Mutational refinement of a nanobody against an archaeal Mrr domain protein

The target is the restriction endonuclease type IV Mrr domain-containing protein from a Thermoprotei archaeon.

Target sequence: MKNLVVDLVAQELLKRGLSVERSKSISGVSGVEHVFDVVGVKDGEVVLAVDCLEGLADQTSIVSLWLKLFDTEISKYVLVVAGEISSEAERMIEEFEIKVLSFSADDVDGFSRSFEELLEVL

Starting nanobody, numbered sequentially rather than by an antibody scheme: QVQLQESGGGLVQPGGSLRLSCAASGFIGSIGGMRWYRQAPGEEREFVAFIFSRFDITNYADSVKGRFTISRDNGKNTLYLQMNSLKPEDTAVYFCVAVRVSREFSWGQGTQVTVSS

Backbone model:
């Protein structure tokens, strides 16, 4: 499921004229290396990063993501959840202002339209 | 808007210690973390340390690990940087930075640290 999400994200970024890199390691300001599942690159700069979580997105997952964003200074980010989001995680997503999309293998076209629409407002 | 004011800089001999303070005032809501940066003459600003406000998770640049400690006072909205075993290459203007959960940065004016034999 994650590979399908990554492929769909990459396809949409390519349509928008971005270069795509998968499993991209980015050094944080602390020197810690962080991996993003997909990044869009323009003129040698990462302009968007996307991760996919399979299963349950919980409080720990969201804290870890924010710390990654805090350390790497990535400004445009989307989390795709292929599964469930706990009530605690939902509150933290709103508190940390993280953009989130749900993915279901039963509605691939719906995901692709939602991702496209999200990119228009990022 | 958040206002940040650094203090505690000065002149110290190699091997000495200083403690920097950063007082935050004004609109401090939605601050997710705090950082120290430094800038030596003719160089770019360099990361020194951060603290993540919600869980007090800290991290440091390799060049200062084991010598510097970032901390905060929960009741006073004050960030600290304890600097021990100071070296001439630590000479710089040190900046306090507030980072909102939206990842917007607010910078202080800086405080000079000079390490000279």
């Amino acid at each position: 499921m994650k590979n399908l999400v990554v492929d769909l994200v990459a396809q949409e970024l390519l349509k928008r004229g971005l270069s795509v890199e998968r499993s991209k390691s980015i050094s944080g300001v602390s020197g810690v290396e962080h991996v993003f599942d997909v990044v869009g690159v323009k003129d040698g700069e990462v302009v968007l990063a996307v991760d996919c979580l399979e299963g349950l997105a919980d409080q720990t997952s969201i804290v870890s993501l924010w710390l990654k964003l805090f350390d790497t200074e990535i400004s445009k980010y989307v989390l795709v959840v292929a599964g469930e989001i706990s009530s605690e995680a939902e509150r933290m997503i709103e508190e940390f202002e993280i953009k989130v999309l749900s993915f279901s293998a039963d509605d691939v076209d719906g995901f692709s339209r939602s991702f496209e629409e999200l990119l228009e407002v990022l | 808007q958040v206002q940040l004011q650094e203090s505690g800089g000065g002149l110290v001999q190699p091997g000495g210690s200083l403690r920097l303070s950063c007082a935050a005032s004004g609109f401090i809501g939605s601050i997710g973390g705090m950082r120290w940066y430094r800038q030596a003459p003719g160089e770019e600003r360099e990361f020194v340390a951060f603290i993540f406000s919600r869980f007090d998770i800290t991290n440091y640049a390799d060049s200062v690990k084991g010598r510097f400690t970032i901390s905060r006072d929960n009741g006073k909205n004050t960030l600290y940087l304890q600097m021990n075993s100071l070296k001439p290459e630590d000479t710089a203007v040190y900046f306090c930075v507030a980072v909102r959960v939206s990842r917007e940065f607010s910078w202080g004016q800086g405080t000079q640290v000079t390490v000279s034999s």

All structures and binding effects described here are predicted by computation, and none has been measured.

1. The first round tests S102N in the binder's CDR3, where serine only grazes target E97. Predicted affinity is essentially unchanged, and the starting design remains the incumbent, the best design so far. Asparagine rests against E97, but binder R103 loses its hydrogen bonds to the backbone of target I74 and S75. The gain and the loss may cancel.

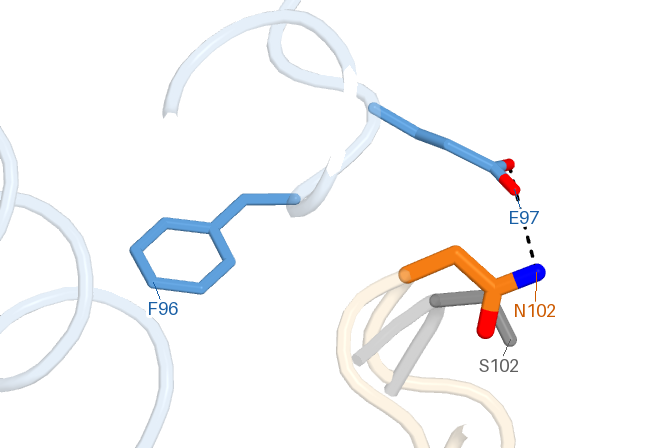
S102N beside target F96 and E97, with the old side chain in gray, the new one in orange and target residues in blue. Dashes in these pictures mark polar contacts in a single prediction; the discussion ignores those that don't recur across predictions.

2. V99F enlarges a CDR3 valine that sits against target F70. Predicted affinity decreases, and the valine stays. The variant cannot be placed reliably on the target, so its contacts are unknown, although a phenyl ring may simply need more room than F70 leaves.

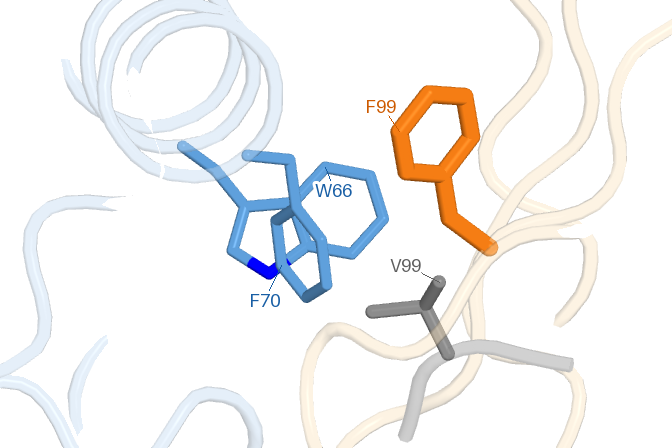
V99F with target W66 and F70.

3. G32I/V101I alters a CDR1 glycine that brushes target W66 and a CDR3 valine that touches target F96 while hydrogen bonding to W66 through its backbone. The pair lowers predicted affinity and is dropped. No dependable complex emerges, and the cost cannot be assigned to either mutation.

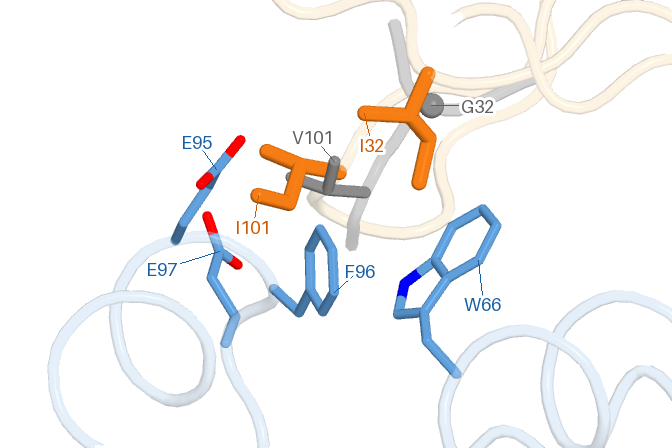
G32I/V101I laid onto the incumbent's pose, near target W66, E95, F96 and E97.

4. R100T/V101F/S102K rewrites three consecutive CDR3 residues. In the incumbent, R100 and S102 make marginal contact with target W66 and E97, respectively, while V101 meets F96 and forms its backbone bond to W66. Predicted affinity increases greatly, making this variant the incumbent. Binder F101 keeps the backbone bond and lies against both W66 and F96, K102 forms a salt bridge with E97, and T100 stays peripheral. Elsewhere, binder F52 reaches target V63, binder R103 trades its bonds to the target backbone at I74 and S75 for one at F96, and binder F105 leaves target E73. A ring beside two aromatic residues and a positive charge beside a glutamate are both plausible gains, but this round does not separate them.

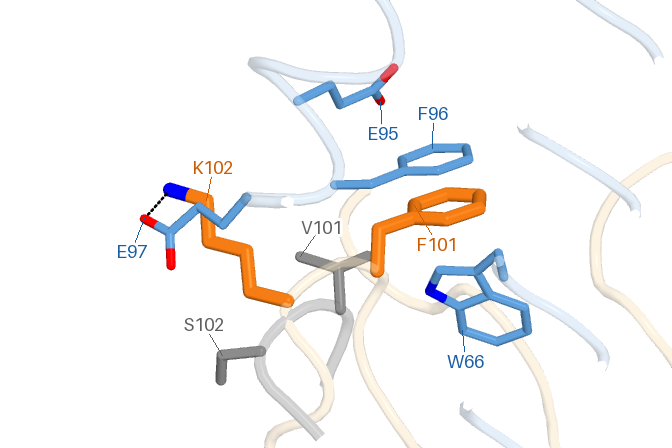
V101F/S102K with target W66, E95, F96 and E97.

5. F101K/K102R replaces the ring lying on target W66 and F96, along with the lysine paired to target E97. A large decrease in predicted affinity follows, and the incumbent stands. Binder R102 preserves the E97 salt bridge, and K101 gains one with target E95 while still touching F96, but position 101 loses both its packing and its backbone bond with W66. The new charge pair probably cannot repay that loss, though other contacts also shift.

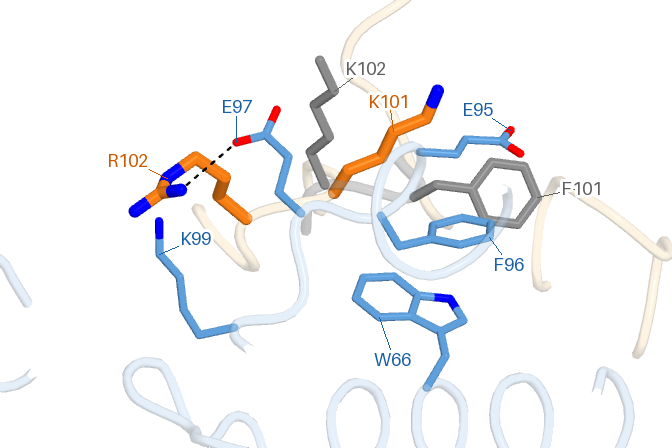
F101K/K102R with target W66, E95, F96 and E97.

6. G32V/G33A/F55L adds side chains to two CDR1 glycines that skim target W66 and changes a CDR2 phenylalanine resting on target V63. Predicted affinity falls sharply, and the combination is discarded. Without a trustworthy model of the complex, the contacts offer no explanation.

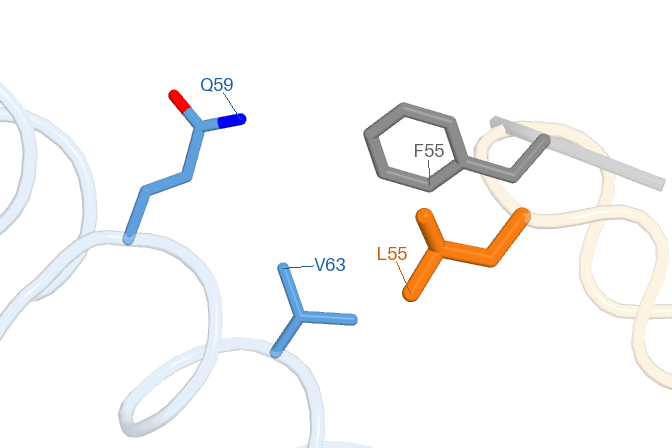
F55L with target Q59 and V63.

7. In N59D/K102R, the original CDR2 asparagine hydrogen bonds to target S30 and the lysine pairs with target E97. The incumbent is kept, because predicted affinity decreases steeply. The variant's binding geometry is uncertain. Arginine maintains the E97 bridge in round 5, which casts some suspicion on the new aspartate, but neither mutation is tested alone.

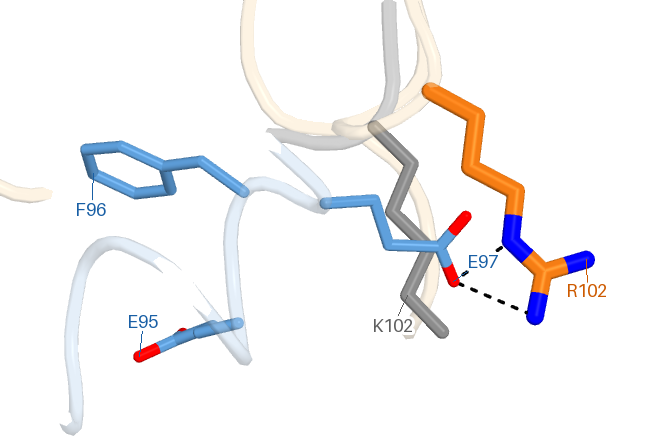
K102R with target E95, F96 and E97.

8. G33A is now tested by itself, adding a methyl group where glycine scarcely reaches target W66. Predicted affinity increases, and the mutation is carried forward. The alanine nestles against target W66 and F70, and binder R103 also gains contact with W66, while binder N59 loses its hydrogen bond to target S30. The methyl probably fills a small gap beside the two rings. The loss in round 6 therefore seems to arise from G32V, F55L or the combination.

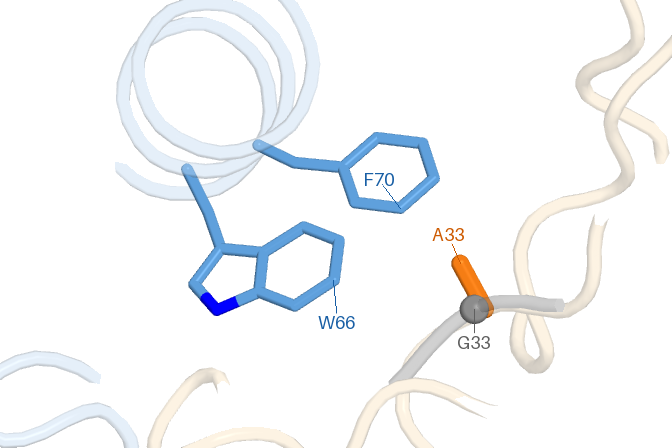
G33A with target W66 and F70.

9. S53L/I57R changes two CDR2 residues, a serine with no persistent target contact and an isoleucine lying against target L67. Predicted affinity drops far below that of the incumbent, which is retained. Leucine likewise finds no stable partner, and arginine only grazes L67, although binder R54 gains contact with target F96. Weaker packing at L67 may contribute, as may an effect of leucine on the loop's shape.

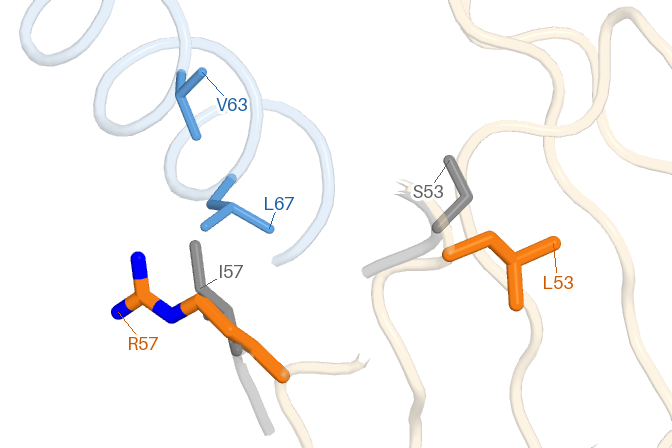
S53L/I57R with target V63 and L67.

10. I57R alone replaces the same isoleucine on target L67. Predicted affinity decreases, so the incumbent is unchanged. Arginine still lies against L67, and the contacts do not explain the loss, though a charge may be costly in these nonpolar surroundings. The larger drop in round 9 suggests that S53L adds a penalty despite making no steady contact.

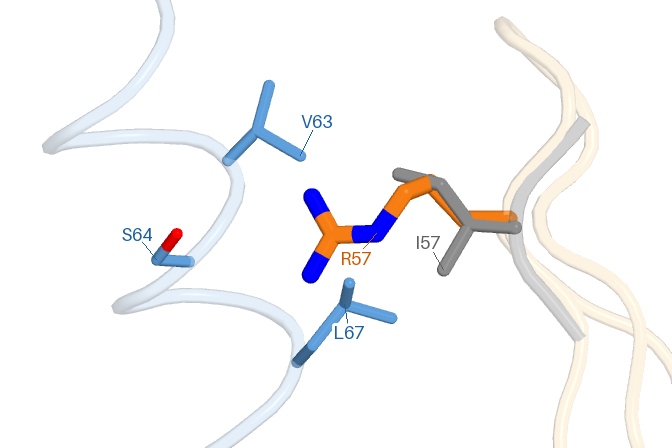
I57R with target V63, S64 and L67.

11. G32A/F50Y/I57M alters the glycine near target W66, a CDR2 phenylalanine covering target L67 and F70, and the isoleucine on L67. The result is a large decrease in predicted affinity, and none of the three is kept. No reliable arrangement is found to show why. Every variant with a side chain at binder position 32 has fared worse, hinting that glycine suits this loop, but each carries other mutations.

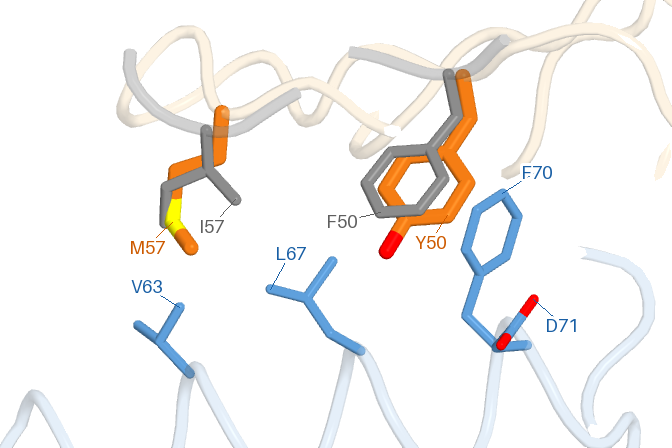
F50Y/I57M with target V63, L67, F70 and D71.

12. F50W/F101R exchanges two binder phenylalanines, the first on target L67 and F70 and the second on target W66 and F96. Predicted affinity decreases greatly, and both phenylalanines stay. Tryptophan retains the old contacts and adds a hydrogen bond to target D71. Arginine keeps the backbone bond to W66, touches F96 and pairs with target E95, but no longer packs against W66. As in round 5, a salt bridge seems a poor substitute for covering that ring, although the bulkier W50 could also carry a cost.

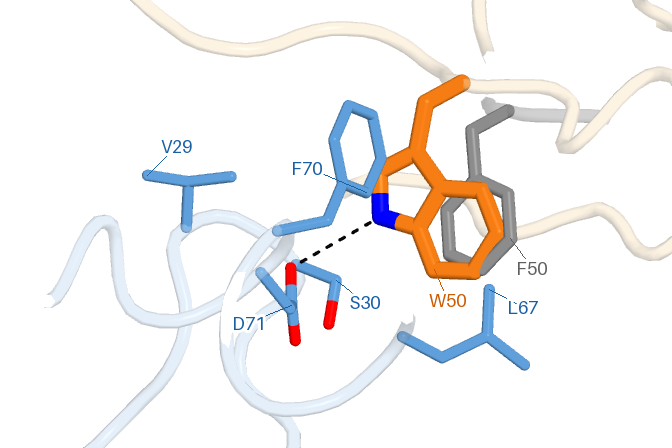
F50W with target V29, S30, L67, F70 and D71.

13. F101M puts a flexible, nonpolar side chain in place of the ring that contacts target W66 and F96. This single mutation causes a steep decrease in predicted affinity and is not adopted. The complex is too uncertain for its contacts to be read, but hydrophobic character alone appears insufficient here.

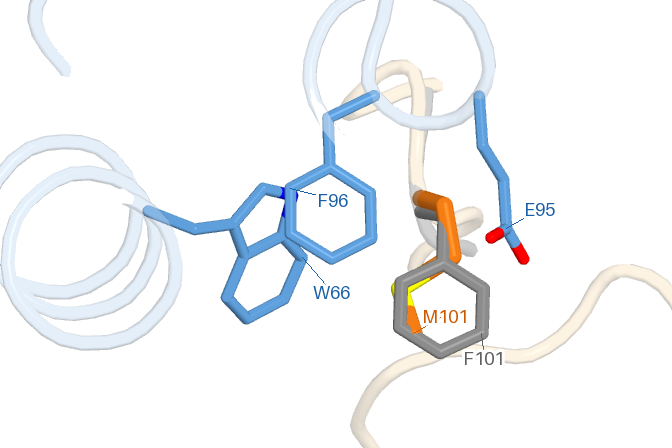
F101M with target W66, E95 and F96.

14. F101Q substitutes a neutral, polar amide for the same ring on target W66 and F96. Predicted affinity is again much lower, leaving the incumbent in place. Although no well-defined complex results, the two single mutations suggest that this site favors the broad, rigid face of phenylalanine over a flexible chain.

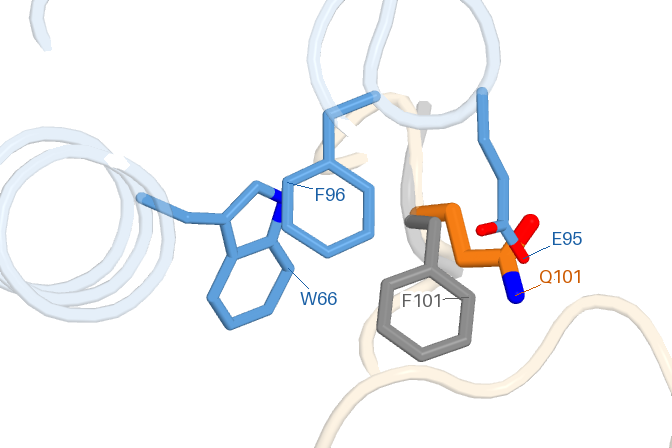
F101Q laid onto the incumbent's pose, near target W66, E95 and F96.

15. F55D/I57R introduces opposite charges into CDR2. In the incumbent, F55 now only brushes target Q59 and V63, while I57 rests on target L67. Predicted affinity increases, and the double mutant becomes the incumbent. Aspartate makes no lasting target contact, arginine maintains the packing on L67, and binder R54 gains contact with target F96. Since I57R alone is unfavorable, F55D accounts for the difference from round 10, at least when arginine is present. It may remove an underused hydrophobic group and balance the neighboring positive charges of binder R54 and R57.

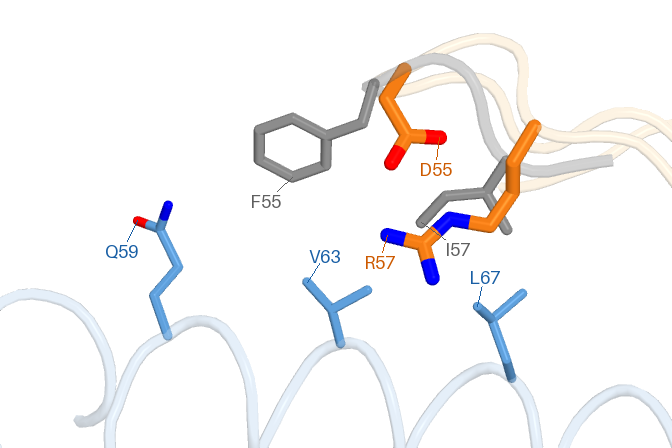
F55D/I57R with target Q59, V63 and L67.

16. R57N shortens and neutralizes the binder side chain lying along target L67. With predicted affinity decreasing, arginine is retained. Asparagine hardly reaches L67, and binder F50 also loses its contact with that leucine, while framework Y37 gains one with target V29. Poorer coverage of L67 is the likely cost, perhaps together with the loss of a countercharge for binder D55.

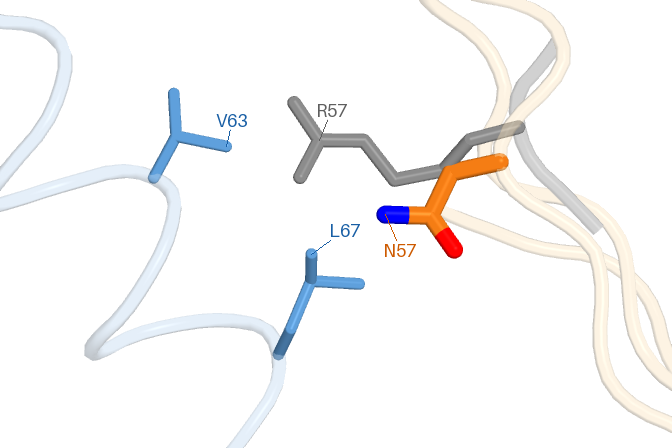
R57N with target V63 and L67.

17. F52W/F101E enlarges a CDR2 ring spanning target V63, W66 and L67, and replaces the CDR3 ring on target W66 and F96 with an acid. Predicted affinity decreases sharply, and the incumbent holds. The variant has no reliably modelled position on the target. Glutamate sacrifices aromatic packing and could be repelled by target E95, but any contribution from F52W remains unresolved.

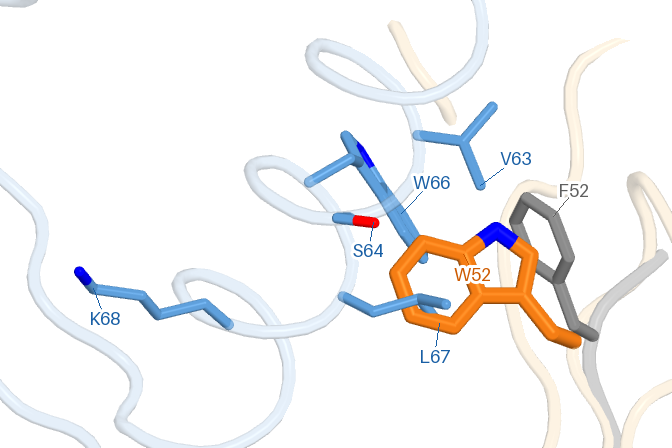
F52W laid onto the incumbent's pose, near target V63, W66 and L67.

The best design overall is the incumbent from round 15, which carries G33A/F55D/I57R/R100T/V101F/S102K. Its predicted affinity is far higher than that of the starting nanobody, and its interface is modelled with confidence.

Final sequence: QVQLQESGGGLVQPGGSLRLSCAASGFIGSIGAMRWYRQAPGEEREFVAFIFSRDDRTNYADSVKGRFTISRDNGKNTLYLQMNSLKPEDTAVYFCVAVTFKREFSWGQGTQVTVSS

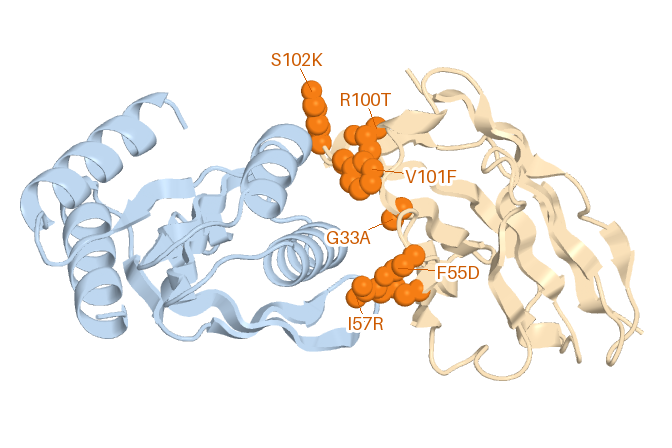
The whole final complex, with the target in pale blue, the binder in pale orange and the side chains that differ from the start as orange spheres.

The predictions favor a binder that covers the target's hydrophobic helical surface, formed by V63, W66, L67, F70 and F96, with closely fitting nonpolar side chains. The clearest preference is for phenylalanine at binder position 101, against target W66 and F96. Small residues suit the space beside target F70, with alanine at binder position 33 and valine at 99. In CDR2, F50 and F52 cover the stretch from target V63 to F70, although neither is varied alone. Position 57 favors a side chain that packs against target L67, either isoleucine or, when accompanied by binder D55, arginine.

Around this core, the modelled interface pairs binder R35, R54 and K102 with target E73, E95 and E97, respectively. Binder R103 lies on target W66 and L69 and bonds to the backbone of F96, while framework F47 covers target V29 and S30. The predictions disfavor trading the binder's ring at 101 for a flexible or charged side chain, even one that gains a salt bridge. They also disfavor a bulky ring at 99, a short polar residue at 57 and, less certainly, leucine at 53 or any side chain at 32.